# Reshaping a minibinder for a bacterial dehydratase

The target, a putative bacterial pterin-4-alpha-carbinolamine dehydratase: MPPNRLTDEELETLSTRLPEWTSDGTTLSREFRFADFAAAFGFMSEVAEIAESLDHHPDWSNSWNRVAVSLTTHSAGGLTLLDLALAEAMDELAGRVPGGPTPDA

The starting design, a 94-residue minibinder: SITTTTIPATLIFYDKNDKETQRYDVTATIVIDGDTLTLTFKHRDKDNGRSMTVEAHLTAKKNSPISWRFAEKDGKEAIVVDLGDGKYIELVEQ

Structure prediction before any mutation:
Amino acid sequence: MPPNRLTDEELETLSTRLPEWTSDGTTLSREFRFADFAAAFGFMSEVAEIAESLDHHPDWSNSWNRVAVSLTTHSAGGLTLLDLALAEAMDELAGRVPGGPTPDA
Amino acid sequence: SITTTTIPATLIFYDKNDKETQRYDVTATIVIDGDTLTLTFKHRDKDNGRSMTVEAHLTAKKNSPISWRFAEKDGKEAIVVDLGDGKYIELVEQ
Repeated sequence: MPPNRLTDEELETLSTRLPEWTSDGTTLSREFRFADFAAAFGFMSEVAEIAESLDHHPDWSNSWNRVAVSLTTHSAGGLTLLDLALAEAMDELAGRVPGGPTPDA
Repeated sequence: SITTTTIPATLIFYDKNDKETQRYDVTATIVIDGDTLTLTFKHRDKDNGRSMTVEAHLTAKKNSPISWRFAEKDGKEAIVVDLGDGKYIELVEQ
């Protein structure tokens, strides 16, 4: 059974809950910038374990120290709580990874 | 003249003091075009056929800050890629 799309009330909370992300109402997007490739790869490896446990995977790409992420739930045609859960997990993890994103980078 | 190879490999990260900092079992796609090396990695979390969706790309070119060379580790073919600041990776054929 596909998950339900976020309600308009839930969509309105995104800017407060996920201030580093941008949304057009159907996707959440963020680019993470790490100190180096090792930090970026470590981040992606840990996120992948979370994504497998949720059975929900990001659309992402990596170039050197950068990870560009786009989240949506294709089966629902938009954003669901799975996208929100994964975005929040990524933010928390990025703050814990050695060499994670810095304000100056 | 473009060589493309896909192999199971061990991806090992080292800091500037030659200390191993991370290690992963990966499926690596190795593309060599003259002096340019492009590596694509797919990380595997479980031996029983579950593939992670992590796909990471690394491009290296000889005579650049991100350079590469062939190497050998414990009798196995390897590739070393310099990442700058004394850090590097070693990609060892399994």

The site on the target combined a largely hydrophobic helical face (Phe37, Ala38, Phe41, Met44, Ser45, Ala48) with a strand carrying Trp60 and Asn62. Trp64 sat in the following loop, and the acidic Asp36, Glu49, Glu52 and Asp55 lay nearby. The binder met this surface mainly with four strands.

All structures and binding effects described here were computed, and none was measured. Each mutant was made from, and compared with, the best design so far, called the template.

## 1. Met52Gln, Val54Met and Leu83Tyr

Together, Met52Gln, Val54Met and Leu83Tyr were predicted to leave binding about the same. On strand 4, Gln52 only grazed target Ala48, while Met54 traded that alanine for target Phe41 and Ser45. Loop residue Tyr83 stayed against target Trp64, and binder Ala56 lost touch with target Asn62. Gains and losses may have cancelled, and the starting design remained the template.

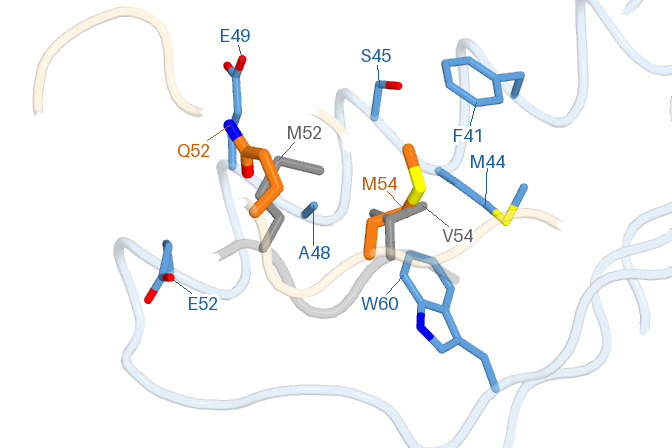
Val54Met and Met52Gln near target Phe41, Met44, Ala48 and Trp60, with old side chains in gray, new ones in orange and target residues in blue. Only one of the repeated predictions is pictured each time, with dashes for its possible hydrogen bonds; the discussion ignores those that don't recur across predictions.

## 2. Gln22Leu

The Gln22Leu swap on strand 2 was predicted to weaken binding. Glutamine had made a hydrogen bond to the backbone of target Ala38, which a leucine side chain cannot do. That loss is a plausible cause, although the mutant could not be placed reliably on the target.

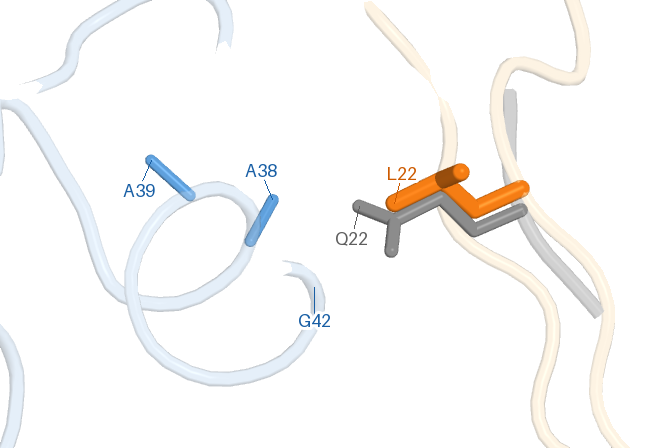
Gln22Leu beside target Ala38, Ala39 and Gly42.

## 3. Thr53Arg

Predicted binding hardly moved with Thr53Arg on strand 4. Arginine lay against target His57, as threonine had, and a backbone hydrogen bond to target Trp60 appeared. The added bond brought no clear advantage, so the swap was not kept.

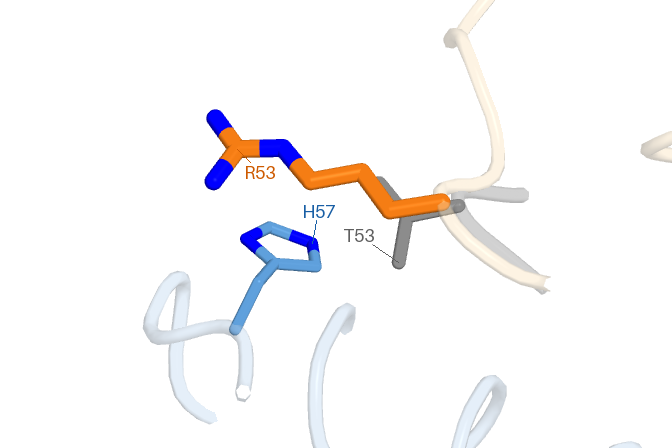
Thr53Arg next to target His57.

## 4. Tyr24Met

Tyr24Met was predicted to weaken binding greatly. This strand 2 tyrosine had rested against target Phe41 and Ser45, and with methionine no trustworthy model of the complex emerged. A flexible chain may be a poor substitute for a flat, rigid ring, even when it is hydrophobic.

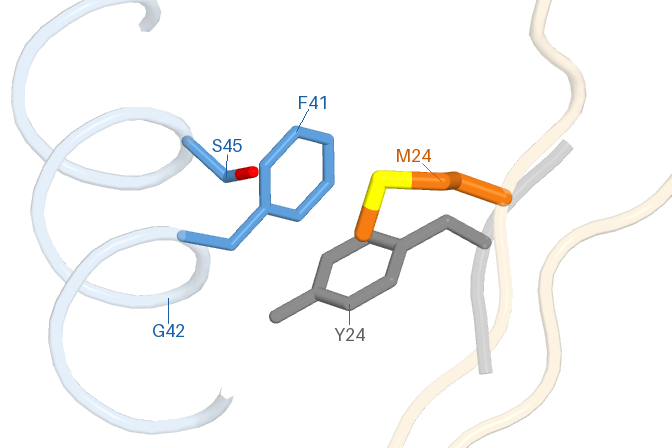
Tyr24Met with target Phe41, Gly42 and Ser45.

## 5. Met52Arg, Ala56Tyr and His57Leu

A mutant carrying Met52Arg, Ala56Tyr and His57Leu, all on strand 4, was predicted to bind more weakly. In the template, Met52 touched target Ala48, Ala56 sat against target Phe37, Phe41 and Asn62, and binder His57 made a backbone hydrogen bond to that asparagine. The mutant's position on the target was uncertain. Tyrosine might have crowded the target's rings, but no single swap could be blamed.

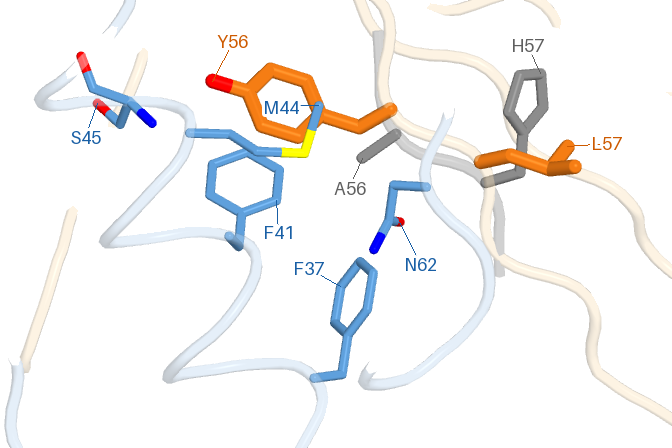
Ala56Tyr and His57Leu near target Phe37, Phe41 and Asn62.

## 6. Tyr24Val

Tyr24Val was predicted to weaken binding, and the model gave no dependable arrangement of the two proteins. Valine is comfortable in strands, but it was probably too short to cover target Phe41 and Ser45 as tyrosine had.

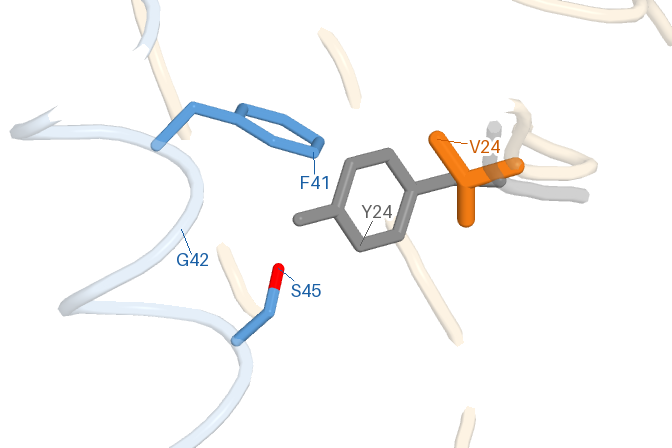
Tyr24Val facing target Phe41, Gly42 and Ser45.

## 7. Phe41Trp

Swapping the binder's Phe41 for tryptophan was predicted to weaken binding sharply. From strand 3, the phenylalanine had packed against Phe37 and Phe41 of the target. The larger indole may not have fitted against those rings, though the mutant's placement was too uncertain to show a clash.

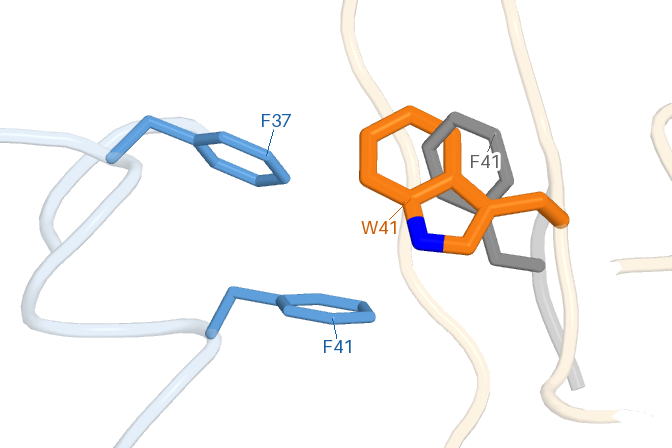
The binder's Phe41Trp swap beside target Phe37 and Phe41.

## 8. Phe13Trp, Tyr24Asn and Met52Arg

Much weaker binding was predicted for Phe13Trp, Tyr24Asn and Met52Arg combined. On strand 1, Phe13 had covered target Phe37, Ala38 and Phe41, while Tyr24 and Met52 continued along the same helical face. No reliable complex was found for the mutant. The earlier single swaps made the loss of Tyr24 a suspect, but the other changes could have contributed.

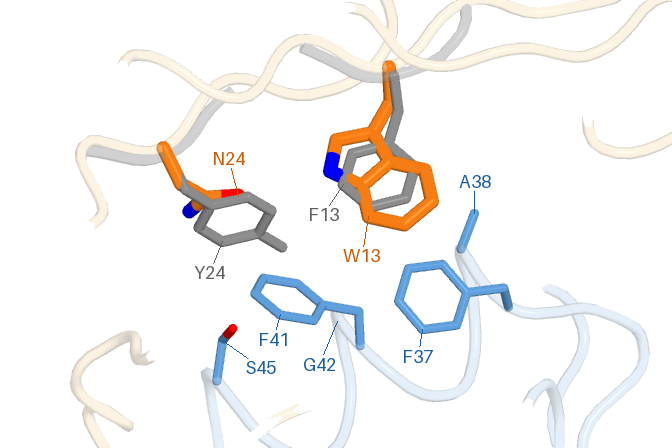
Phe13Trp and Tyr24Asn laid onto the template's pose, near target Phe37, Ala38, Phe41 and Ser45.

## 9. Thr53Ile

Thr53Ile made little difference to predicted binding. Isoleucine leaned on target Ala48 instead of target His57, and binder Ala56 lost its contact with target Asn62. This looked like a roughly even trade, and the template stayed as it was.

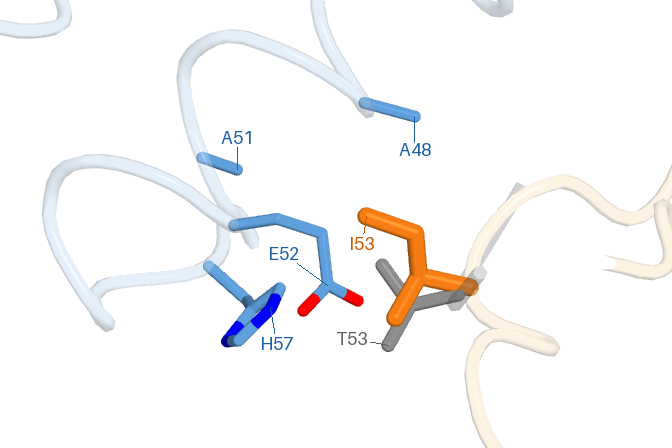
Thr53Ile among target Ala48, Ala51, Glu52 and His57.

## 10. Ala56Gly

Ala56Gly was predicted to strengthen binding greatly, and this mutant became the template. Alanine had pressed against target Phe37, Phe41 and Asn62, whereas glycine only brushed them. Its strand 4 neighbour Val54, however, gained contact with target Phe41. Glycine usually costs a strand some stability, so the gain suggests that even a methyl group had been obstructing the fit.

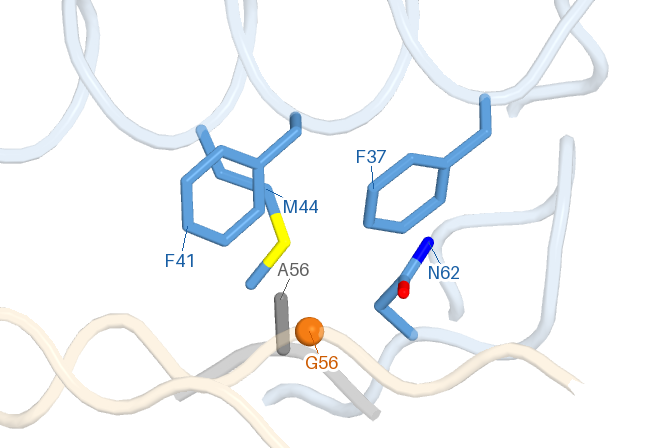
Ala56Gly opposite target Phe37, Phe41, Met44 and Asn62.

## 11. Tyr24Ser

On the new template, Tyr24Ser was predicted to weaken binding severely, and it left no convincing bound pose. Serine retained a hydroxyl but lacked the ring that had met target Phe41 and Ser45. Taken with the methionine and valine mutants, this pointed to a need for tyrosine's shape and reach.

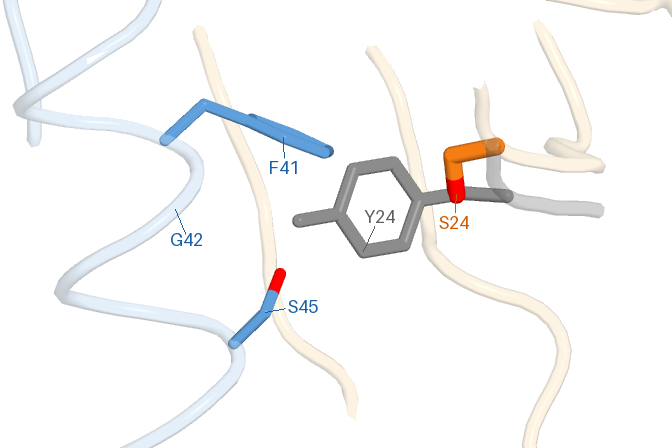
Tyr24Ser near target Phe41, Gly42 and Ser45.

## 12. Phe41Leu

The binder's Phe41Leu swap was predicted to strengthen binding by a wide margin and was carried forward. Leucine still packed against target Phe37 and Phe41, and binder Tyr24 gained a hydrogen bond to target Ser45. Since tryptophan had done the opposite here, a smaller hydrophobic side chain probably let the surfaces settle together more comfortably.

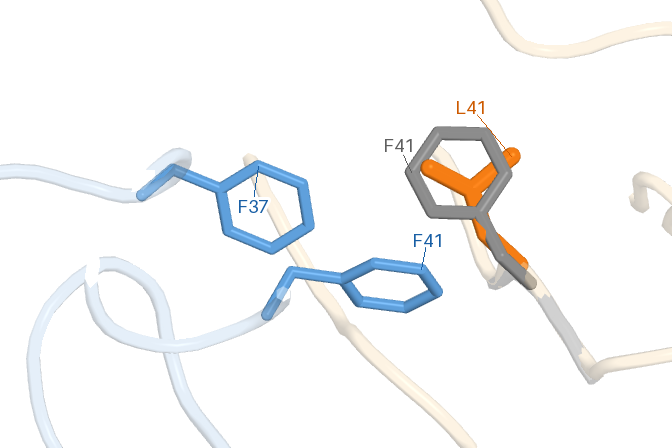
The binder's Phe41Leu swap with target Phe37 and Phe41.

## 13. Asp45Val

With Asp45Val on strand 3, predicted binding was essentially unchanged. Aspartate had made no lasting contact, while valine reached target Ala48, and binder Arg50 formed a salt bridge with target Asp55. In exchange, binder Tyr24 and His43 lost hydrogen bonds to target Ser45, and binder Leu41 drew away from target Phe41. The template was retained.

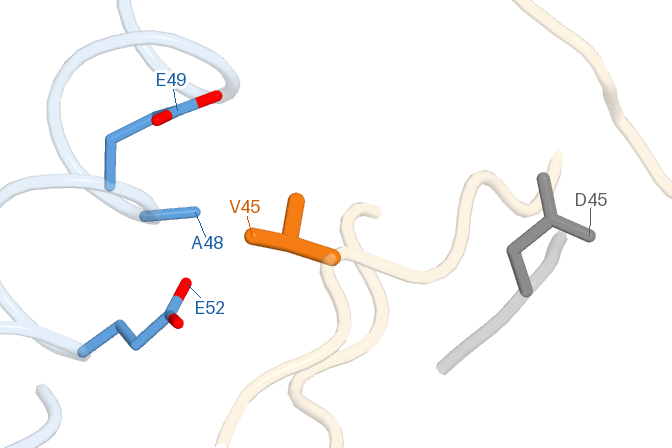
Asp45Val near target Ala48, Glu49 and Glu52, with the old binder laid onto the new pose.

## 14. Ser51Asp

Ser51Asp on strand 4 was predicted to weaken binding. Neither residue touched the target consistently, so direct contacts did not explain the result. Elsewhere, binder Tyr24 lost its hydrogen bond to target Ser45, and binder His43 lost both its bond and its packing there. Added negative charge may have been unwelcome near an acidic surface.

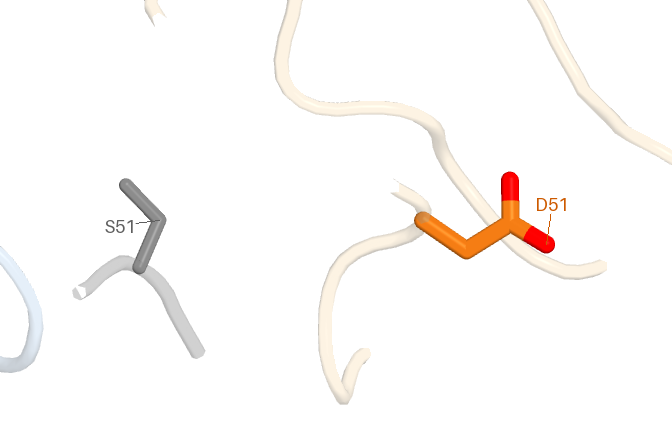
Ser51Asp with the old binder laid onto the new pose and no target residue close enough to draw.

## 15. Leu83Trp

The loop swap Leu83Trp was predicted to be about neutral and was not kept. Tryptophan preserved the contact with target Trp64, spread onto target Asp36 and Ala38, and hydrogen bonded to the aspartate. Binder Asp85 also came close to target Asp36, and repulsion between them may have offset the gains.

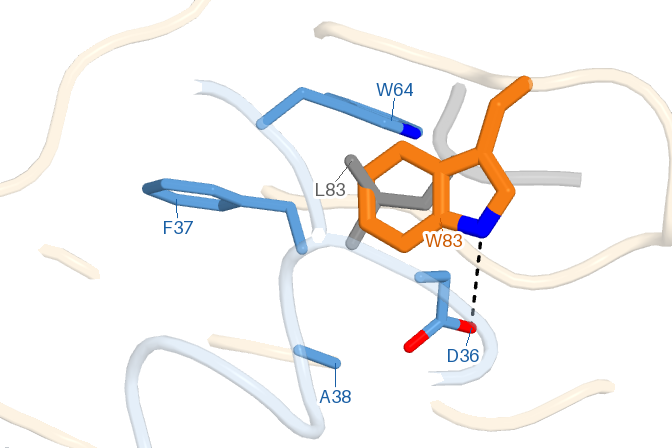
Leu83Trp among target Asp36, Phe37, Ala38 and Trp64.

## 16. Leu58Tyr

Leu58Tyr was predicted to weaken binding drastically. The strand 4 leucine had nestled against target Phe37 and Trp64, and the mutant could not be positioned with confidence. Tyrosine may have been too bulky there, or its hydroxyl too costly to bury.

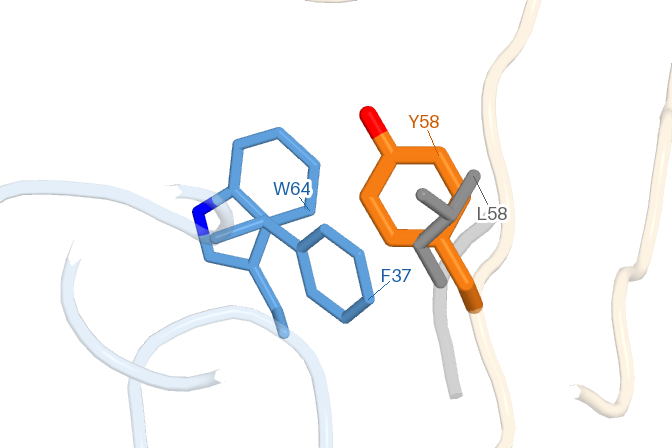
Leu58Tyr laid onto the template's pose, beside target Phe37 and Trp64.

## 17. Leu11Phe

A large drop in predicted binding followed Leu11Phe on strand 1. Leucine had touched target Phe41, and phenylalanine reached target Phe37 as well, but binder Tyr24 lost its hydrogen bond to target Ser45. The bigger ring may have won its extra contact by disturbing the fit around it.

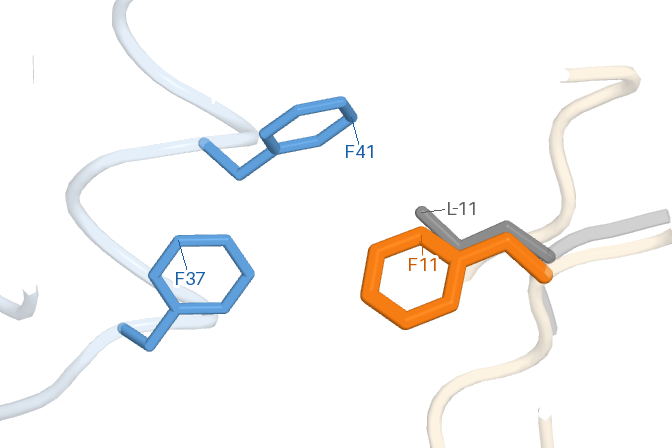
Leu11Phe next to target Phe37 and Phe41.

## 18. Asp45Val, Asp47Lys and Lys87Asn

Combining Asp45Val, Asp47Lys and Lys87Asn was predicted to strengthen binding, and all three entered the template. Neither strand 3 aspartate had held a steady contact. Now Val45 lay against target Ala48 and Glu49, and Lys47 against target Glu52. Binder Arg50 gained a salt bridge to that same Glu52, a hydrogen bond to its backbone, and packing on target Asp55. At loop position 87, a salt bridge to target Asp36 became a hydrogen bond.

As with Asp45Val alone, the hydrogen bonds to target Ser45 and the contact between binder Leu41 and target Phe41 were lost. That swap had been neutral by itself, so the gain apparently needed at least one of the others. Less negative charge opposite the target's glutamates is a reasonable explanation.

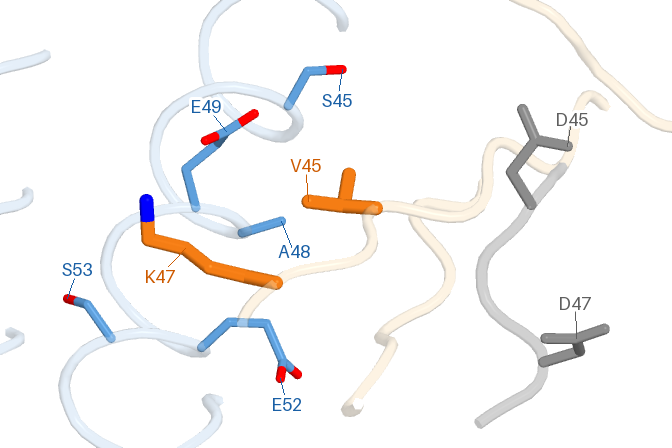
Asp45Val and Asp47Lys near target Ala48, Glu49 and Glu52, with the old binder laid onto the new pose.

## 19. Phe13Trp, Leu41Ile and Arg50His

Phe13Trp, Leu41Ile and Arg50His were jointly predicted to weaken binding greatly. Trp13 lost contact with target Phe37, and Ile41 shifted from that ring to target Phe41. His50 only skimmed target Glu52, giving up arginine's salt bridges to it and to target Asp55. Binder Gln22 also lost its hydrogen bond to target Ala38. The damage could not be assigned to any one swap.

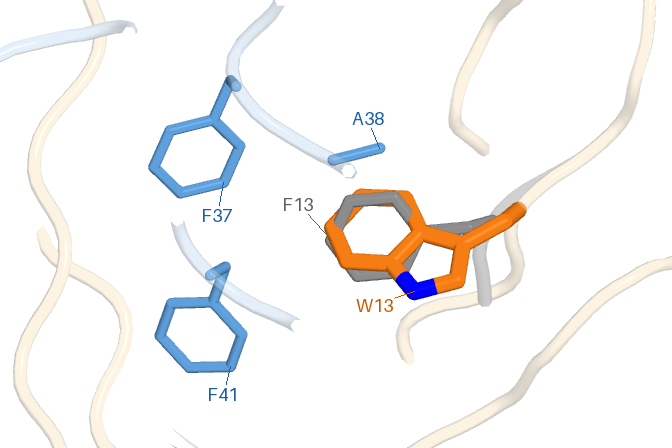
Phe13Trp beside target Phe37, Ala38 and Phe41.

## What this target wants from a binder

The best design overall was mutant 18: SITTTTIPATLIFYDKNDKETQRYDVTATIVIDGDTLTLTLKHRVKKNGRSMTVEGHLTAKKNSPISWRFAEKDGKEAIVVDLGDGNYIELVEQ

It carried Phe41Leu, Asp45Val, Asp47Lys, Ala56Gly and Lys87Asn. Its interface was modelled with confidence, and it was predicted to bind far more strongly than the starting design.

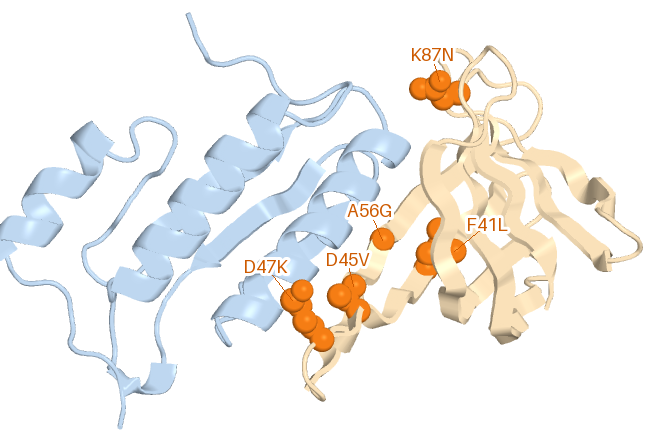
The whole final complex, with the target in pale blue, the binder in pale orange and the side chains that differ from the start as orange spheres.

The predictions favored a closely sized hydrophobic surface against target Phe37, Phe41 and Trp64. On the binder, that meant leucines at 11, 41 and 58, phenylalanine at 13 and glycine at 56. They also favored keeping Tyr24 against the target helix and Gln22 for its hydrogen bond to the target backbone. Toward the target's acidic Glu49, Glu52 and Asp55, the preferred combination was hydrophobic Val45 with positively charged Lys47 and Arg50. Binder positions 53 and 83 tolerated the swaps tried.

The predictions argued against larger aromatic side chains at binder positions 11, 41 and 58, against replacing Tyr24 or Gln22, and against aspartate at 51. Around this target's phenylalanines, the largest predicted gains came from making side chains smaller.